Designing a minibinder against a DUF4142 domain-containing protein

The target is a DUF4142 domain-containing protein from Pseudomonadaceae.

Target sequence: MTHPRLSTLLGPLLLGLLLFGSATPAQEPSSESAFISEALRNSQQQLARAQQAIRYGKTLAVRDQAQGVLDEHSNLLRDLQTLAQKKGVPAQADAPLKPQGTQAQLAESERFDHDYAVAQLEASKAAVEAFDRMSRRNADPDLQGFARLWLPMLYHQRELADQLVASQAP

Starting binder: MSLRSIFNRIVNRIQYFIYRYAYNRVRRRSDDDDVDDDELRRYYKELDPYSYSFALFYFLLYLLRA

A model of the two together, with the target as the first chain:
Amino acid sequence: MTHPRLSTLLGPLLLGLLLFGSATPAQEPSSESAFISEALRNSQQQLARAQQAIRYGKTLAVRDQAQGVLDEHSNLLRDLQTLAQKKGVPAQADAPLKPQGTQAQLAESERFDHDYAVAQLEASKAAVEAFDRMSRRNADPDLQGFARLWLPMLYHQRELADQLVASQAP
Amino acid sequence: MSLRSIFNRIVNRIQYFIYRYAYNRVRRRSDDDDVDDDELRRYYKELDPYSYSFALFYFLLYLLRA
């Protein structure tokens, strides 16, 4: 009764304790961490699509909008990376591909210009919504100020993308 | 860079300043959580035709000074 049973019970208990102390799946990200990670991913995807559109866009409207994205989102991405380092968030968004719909690269088909415009509009809407929410949160002045600083650019880019979709309607 | 591209960049810069002005005005007036998106779009759409007139004016000034 006493010999192996006490030692055996202590062994499994210690293993259970080690398993609880192990690095379990990542902790739930804070709303601040989620904001930065999503903003990084969004800008990187818009930039990748814009680089593709410079090479493959069929219309001047698409190539002009893509150049504007390259200009503005490169600056935002740089500032986001600095913000991420300051807040201890991974500076590179390693975002998995989203389920069907908006992706970083597009098929280089006859529909490329329309698909590009739609993808950029959807990304622009998402960016405005995320930054607007953060601009109204009073929990982190650095994030609130960052969002307020960049929102005018995002609003303008959303309007340009909306006009681009209208110009590329089938 | 072509002259058309220079003109388009001037237009886009003016449009950005219009959005920046409208955003800051609405934010400073607001005690609530919202910048009114419809108000911003109205400002932009009302001033958008003038963006080309202002861009043409500054573009012509640029050409005359060169």

Nothing here is measured: all structures and outcomes are computed predictions.

1. The first mutant changes binder Arg4 to Gln, Asp34 to Asn and Lys45 to Arg. In the starting design, Arg4 on helix 1 rests on target Leu60, while Asp34 in the loop and Lys45 on helix 2 form salt bridges with target Arg136 and Glu159, respectively. The combination is predicted to be helpful, and it becomes the parent, the design on which further replacements are made. Each position keeps its partner, although Asn34 now simply leans on Arg136, which gains a hydrogen bond to the backbone of binder Val35. A better seated loop may contribute, but no single replacement can take the credit.

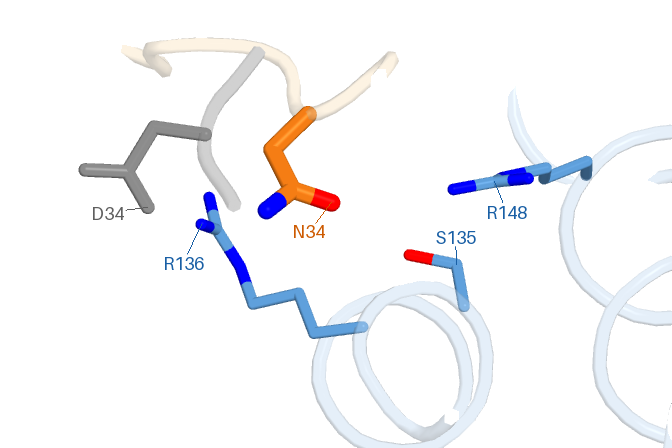
Asp34 to Asn near target Arg136 and Arg148, with the old side chain overlaid in gray, the new one in orange and target residues in blue. These views use one predicted model apiece and draw its polar contacts as dashes; some don't hold up in repeat predictions, and the text doesn't count them.

2. Binder Ser2 to Leu, Val35 to Lys and Leu40 to Met come together. Ser2 grazes target Leu60, the Val35 backbone bonds to target Arg136, and Leu40 lies against target Tyr155. These replacements are predicted to be very harmful and are dropped. No reliable binding arrangement emerges. One possible cause is repulsion between the new lysine and Arg136.

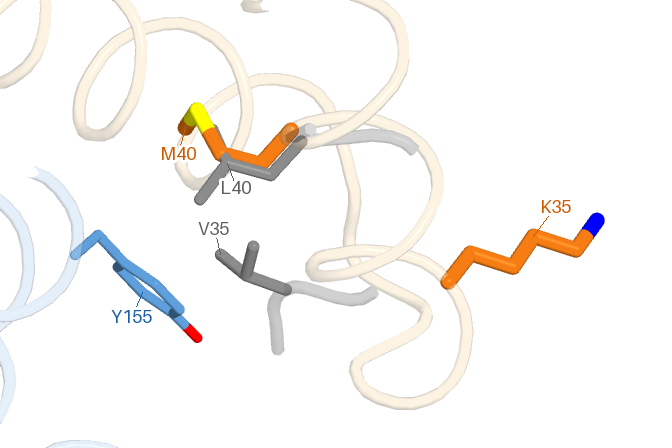
Val35 to Lys and Leu40 to Met, overlaid on the parent's pose, with target Tyr155.

3. This mutant pairs Gln15 to Lys with Leu40 to Met. The old side chains touch target His156 and Tyr155, respectively. The prediction is that the pair is harmful, so the parent stays. Both contacts survive, and the backbone of binder Asn12 adds a hydrogen bond to His156. The contacts do not explain the decline.

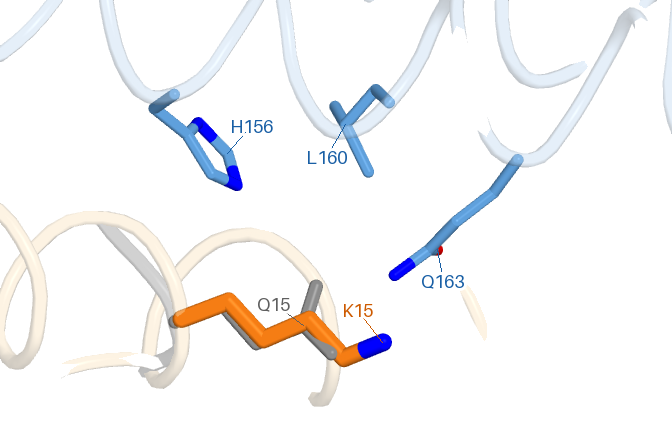
Gln15 to Lys beside target His156, Leu160 and Gln163.

4. Next are Arg9 to His, Leu40 to Phe and Tyr44 to Met. Arg9 forms a salt bridge with target Asp71, Leu40 meets target Tyr155, and Tyr44 has no lasting partner. Together they are predicted to be harmless but bring no gain, and are not kept. His9 only brushes Asp71, while Phe40 still covers Tyr155. Binder Asn34 gains a hydrogen bond to target Arg148 as binder Tyr16 leaves target Pro152, so gains and losses may cancel.

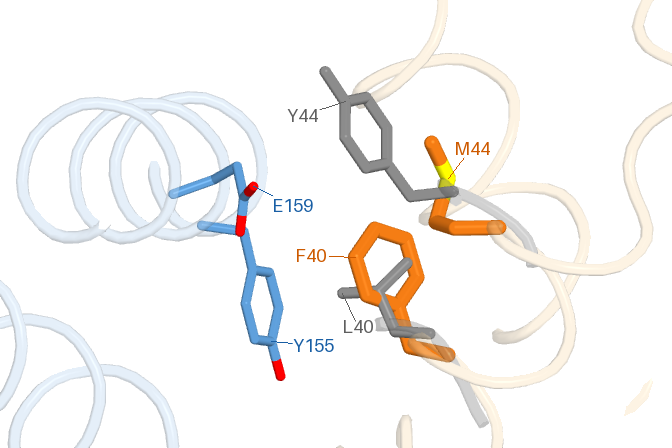
Leu40 to Phe and Tyr44 to Met, with target Tyr155 and Glu159.

5. Arg20 to Met and Tyr23 to Gly alter neighboring turns of binder helix 1. Both old residues touch target Pro152, and Tyr23 also spreads over target Leu151 and Tyr155. The effect is predicted to be very harmful, and the parent stands. The binder can no longer be placed with confidence. Glycine removes a broad aromatic surface and tends to loosen helices, making it the likelier cause, though Met20 may share the blame.

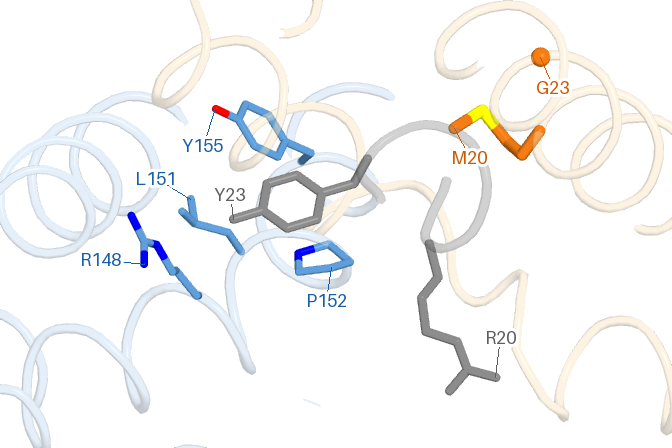
Tyr23 to Gly and Arg20 to Met on the parent's pose, near target Leu151, Pro152 and Tyr155.

6. Here the binder takes Arg20 to Leu and Asp38 to Glu. Arg20 lies on target Pro152, whereas Asp38 makes no consistent contact. This mutant is predicted to be very harmful and is discarded. Leu20 still reaches Pro152 and Glu38 remains unengaged, so the contacts leave this large loss unexplained.

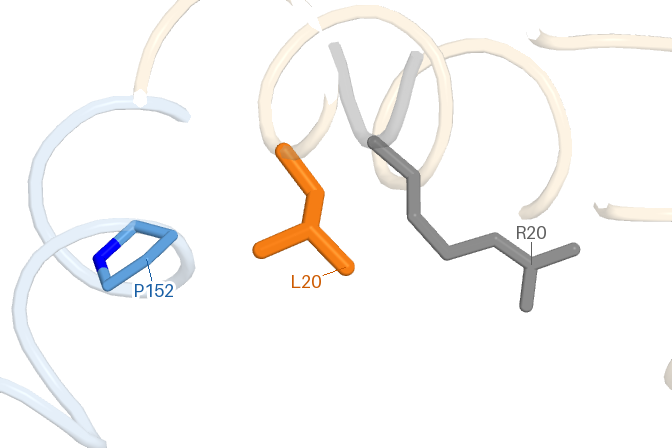
Arg20 to Leu next to target Pro152.

7. Arg9 to Leu, Gln15 to His and Asp37 to Tyr span binder helices 1 and 2. Arg9 and Asp37 form salt bridges with target Asp71 and Arg158, respectively, and Gln15 touches target His156. Predicted to be very harmful, the set is rejected. Its position on the target is uncertain. Because mutant 4 tolerates losing the Asp71 bridge, suspicion falls more on the lost negative charge at position 37.

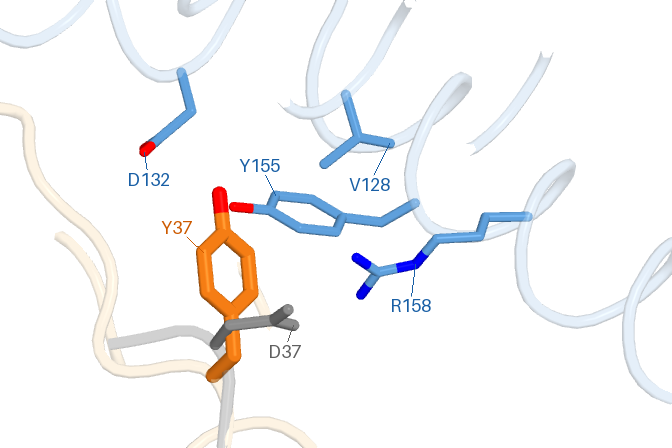
Asp37 to Tyr on the parent's pose, among target Asp132, Tyr155 and Arg158.

8. The replacements are Asn12 to Asp, Tyr16 to Leu and Asn34 to Ile. Asn12 contacts target Leu160, Tyr16 spans target Pro152, Met153 and His156, and Asn34 leans on target Arg136. They are predicted to be very harmful, and none is retained. Leu16 reaches only His156, Asp12 skims His156 and Leu160, and Ile34 hardly meets Arg136. Packing thins at every changed site, and leucine is probably too small to cover the patch under the tyrosine ring.

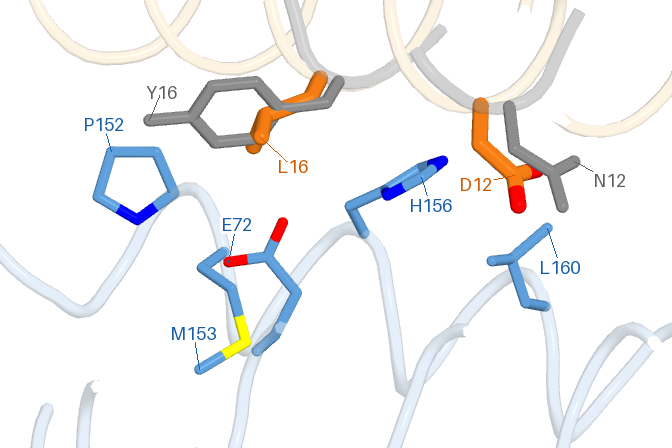
Tyr16 to Leu and Asn12 to Asp, with target Pro152, Met153, His156 and Leu160.

9. Arg41 to Glu and Asp48 to Arg reverse charges on binder helix 2. Arg41 sits near the similarly charged target Arg158, and Asp48 has no regular partner. The swap is predicted to be very helpful, and this mutant is the new parent. Glu41 forms a salt bridge with Arg158, and Arg48 forms one with target Glu159. Better charge matching is the likely reason, although Glu41 also lies near the negative Glu159, and the two contributions cannot be separated here.

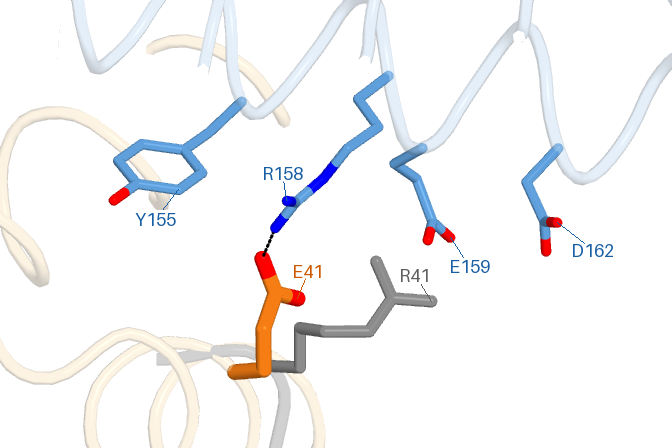
Arg41 to Glu beside target Arg158, Glu159 and Asp162.

10. Tyr19 to Phe accompanies Tyr23 to Arg. Tyr19 lies across target Pro152, Tyr155, His156 and Glu159, and Tyr23 across target Arg148, Leu151, Pro152 and Tyr155. The pair is predicted to be very harmful and is set aside. No dependable complex is found. Phenylalanine keeps the ring at position 19, so the more plausible culprit is Arg23, which would bring positive charge onto a largely nonpolar patch beside Arg148.

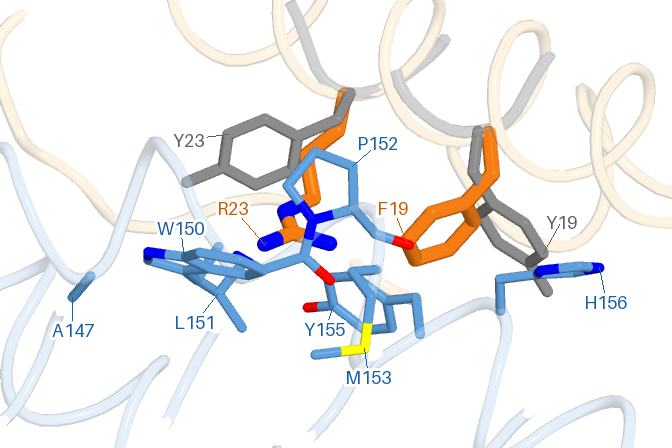
Tyr23 to Arg and Tyr19 to Phe on the parent's pose, near target Leu151, Pro152, Tyr155 and His156.

11. This mutant carries Tyr16 to Arg and Leu40 to Val. Tyr16 covers target Pro152, Met153 and His156, while Leu40 meets target Tyr155. A harmful effect is predicted, leaving the parent in place. Arg16 abandons its patch for a salt bridge with target Glu72, and Val40 stays on Tyr155. Binder Tyr44 gains a hydrogen bond to target Glu159, but the loop loses contacts with target Arg136 and Arg148. The new polar bonds apparently fail to repay these losses.

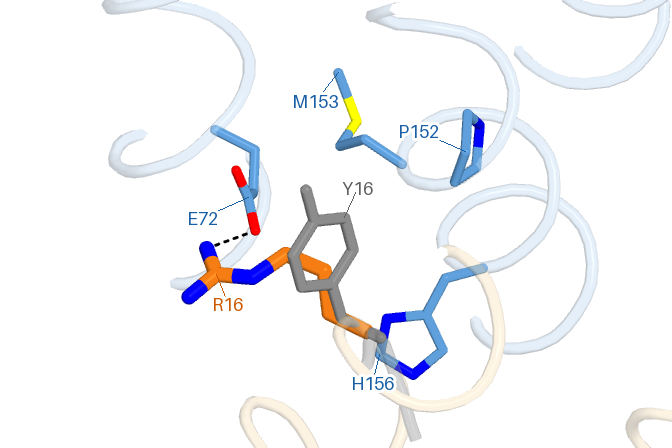
Tyr16 to Arg, with target Glu72, Pro152, Met153 and His156.

12. Asn12 to Arg is combined with Asp33 to Gly. Asn12 touches target His156 and Leu160, and the Asp33 backbone forms a hydrogen bond with target Arg148. The replacements are predicted to be harmless, about level with the parent, and are not adopted. Arg12 stays on Leu160, though it and binder Tyr16 lose touch with His156. Gly33 preserves the backbone bond, which needs no side chain and probably explains the tolerance there.

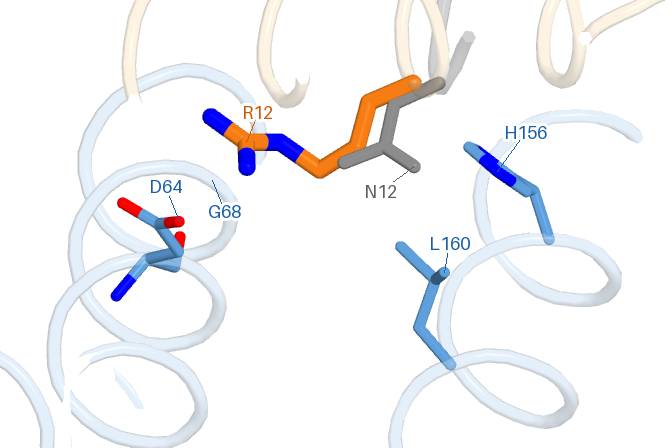
Asn12 to Arg among target Asp64, Gly68, His156 and Leu160.

13. Now the binder receives Ser5 to Lys and Asp37 to Tyr. Ser5 makes a hydrogen bond with target Asp64, and Asp37 pairs with target Arg158. This combination is predicted to be very harmful and goes no further. As in mutant 7, no convincing fit appears. Both carry Tyr37, which strengthens the case for the Arg158 salt bridge without isolating it.

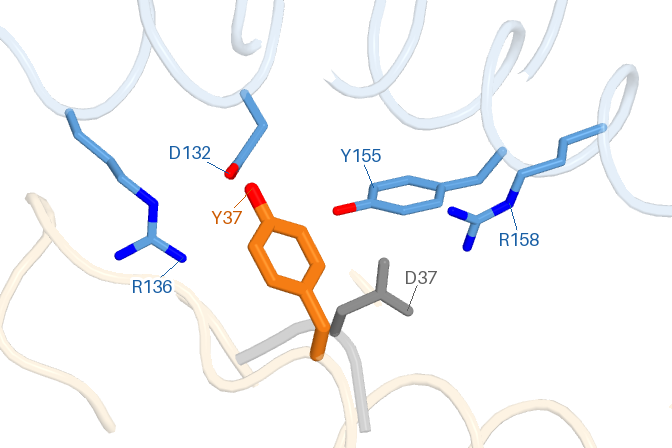
Asp37 to Tyr on the parent's pose, with target Arg136, Tyr155 and Arg158.

14. Tyr23 to Gln comes with Asp33 to Ala. Tyr23 rests on target Arg148, Leu151, Pro152 and Tyr155, and Asp33 holds that same arginine through its backbone. In the prediction the pair is very harmful, so the parent is unchanged. The bound arrangement is unresolved. Since position 33 accepts glycine in mutant 12, the missing aromatic ring is the likelier cause.

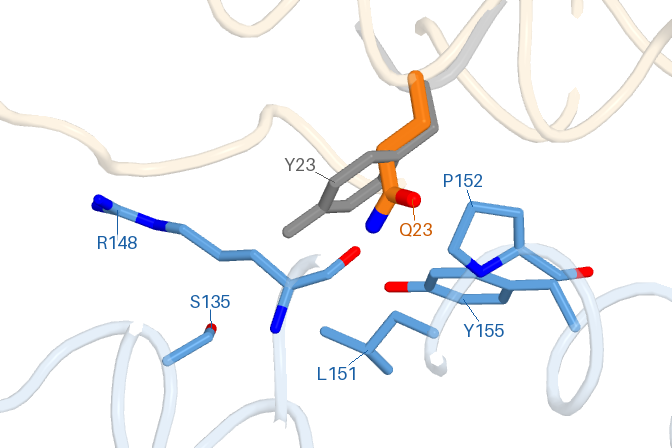
Tyr23 to Gln on the parent's pose, beside target Arg148, Leu151, Pro152 and Tyr155.

15. The next pair is Asn12 to Leu and Val35 to Glu. Asn12 sits against target His156 and Leu160, and the Val35 backbone bonds to target Arg136. This mutant is predicted to be very harmful and is dropped. It yields no trustworthy contacts to inspect. Opposite charges at position 35 both appear in failing mutants, so the loop may depend on valine's shape or nonpolar character, although the accompanying replacements could be responsible.

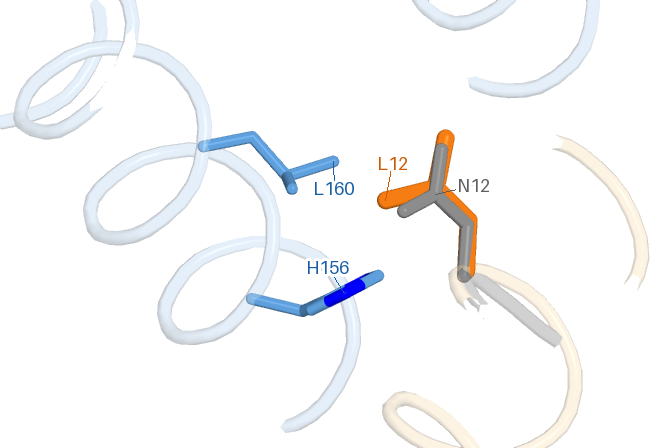
Asn12 to Leu on the parent's pose, near target His156 and Leu160.

16. Asn12 to Arg and Arg20 to Leu are made together. Asn12 contacts target His156 and Leu160, and Arg20 contacts target Pro152. The result is predicted to be harmful, and neither is kept. Arg12 touches target Gly68 and Leu160 and forms a salt bridge with target Asp71, while Leu20 remains on Pro152. Comparison with mutants 6 and 12 points toward Leu20, for reasons the contacts do not reveal.

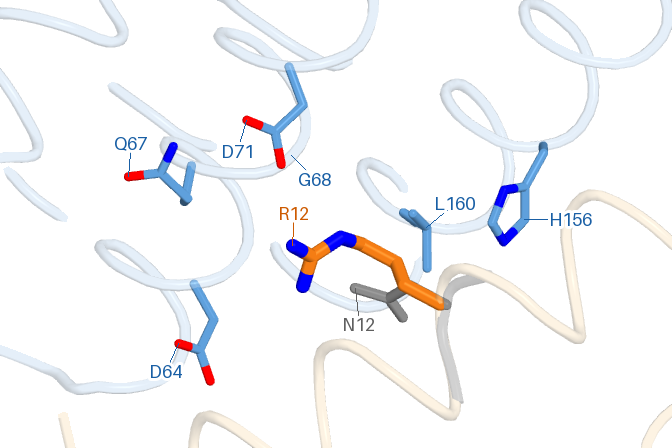
Asn12 to Arg, with the parent overlaid on the mutant's pose, near target Gly68, Asp71 and Leu160.

17. Tyr19 to Met is joined by Glu41 to Arg. Tyr19 covers target Pro152, Tyr155, His156 and Glu159; Glu41 pairs with target Arg158 but lies near the like charge of Glu159. The combination is predicted to be helpful and becomes the parent. Met19 keeps the tyrosine's partners except Glu159, Arg41 again neighbors Arg158, and binder Arg45 regains its salt bridge to Glu159. Binder Gln15 loses a hydrogen bond to His156, and binder Tyr23 leaves target Arg148. Flexible methionine may fit the patch well, or Glu159 may prefer more positive neighbors. The return to Arg41 also hints that Arg48 matters more than Glu41 in mutant 9.

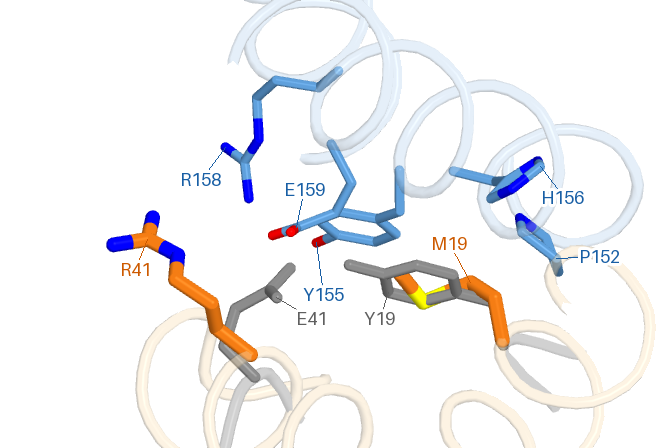
Tyr19 to Met and Glu41 to Arg, with target Pro152, Tyr155, His156, Arg158 and Glu159.

Mutant 17 is the best design overall and is predicted to be far better than the start, with a confidently modelled interface. It carries Arg4 to Gln, Tyr19 to Met, Asp34 to Asn, Lys45 to Arg and Asp48 to Arg.

Final binder: MSLQSIFNRIVNRIQYFIMRYAYNRVRRRSDDDNVDDDELRRYYRELRPYSYSFALFYFLLYLLRA

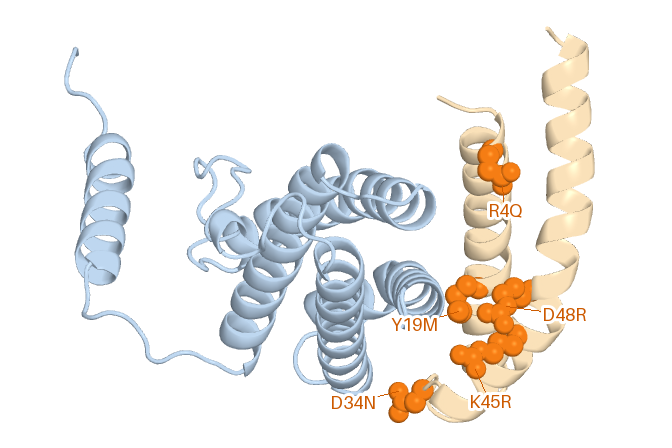
The whole final complex, with the target in pale blue, the binder in pale orange and side chains that differ from the start as orange spheres.

The predictions favor a binder that lays large, uncharged side chains over target Leu151, Pro152, Met153, Tyr155 and His156. On binder helix 1, that means tyrosines at 16 and 23 and methionine or tyrosine at 19, with Arg20 retained alongside. From helix 2, a bulky nonpolar residue at 40, leucine or perhaps phenylalanine, completes the packing.

Around this core, they favor binder Asp37 opposite target Arg158, and binder arginines at 45 and 48 opposite target Glu159. The loop holds target Arg136 and Arg148 largely through its backbone, with Val35 apparently worth keeping. Binder Ser5 and Asn8 supply hydrogen bonds to target Asp64, while the salt bridge from binder Arg9 to target Asp71 seems more dispensable.

The predictions disfavor mutants that remove the ring at binder position 16 or 23, or that put leucine at 20, a charge at 35 or tyrosine at 37. A new salt bridge does not appear to compensate for lost core packing. Because every mutant combines replacements, these preferences for individual positions remain inferences.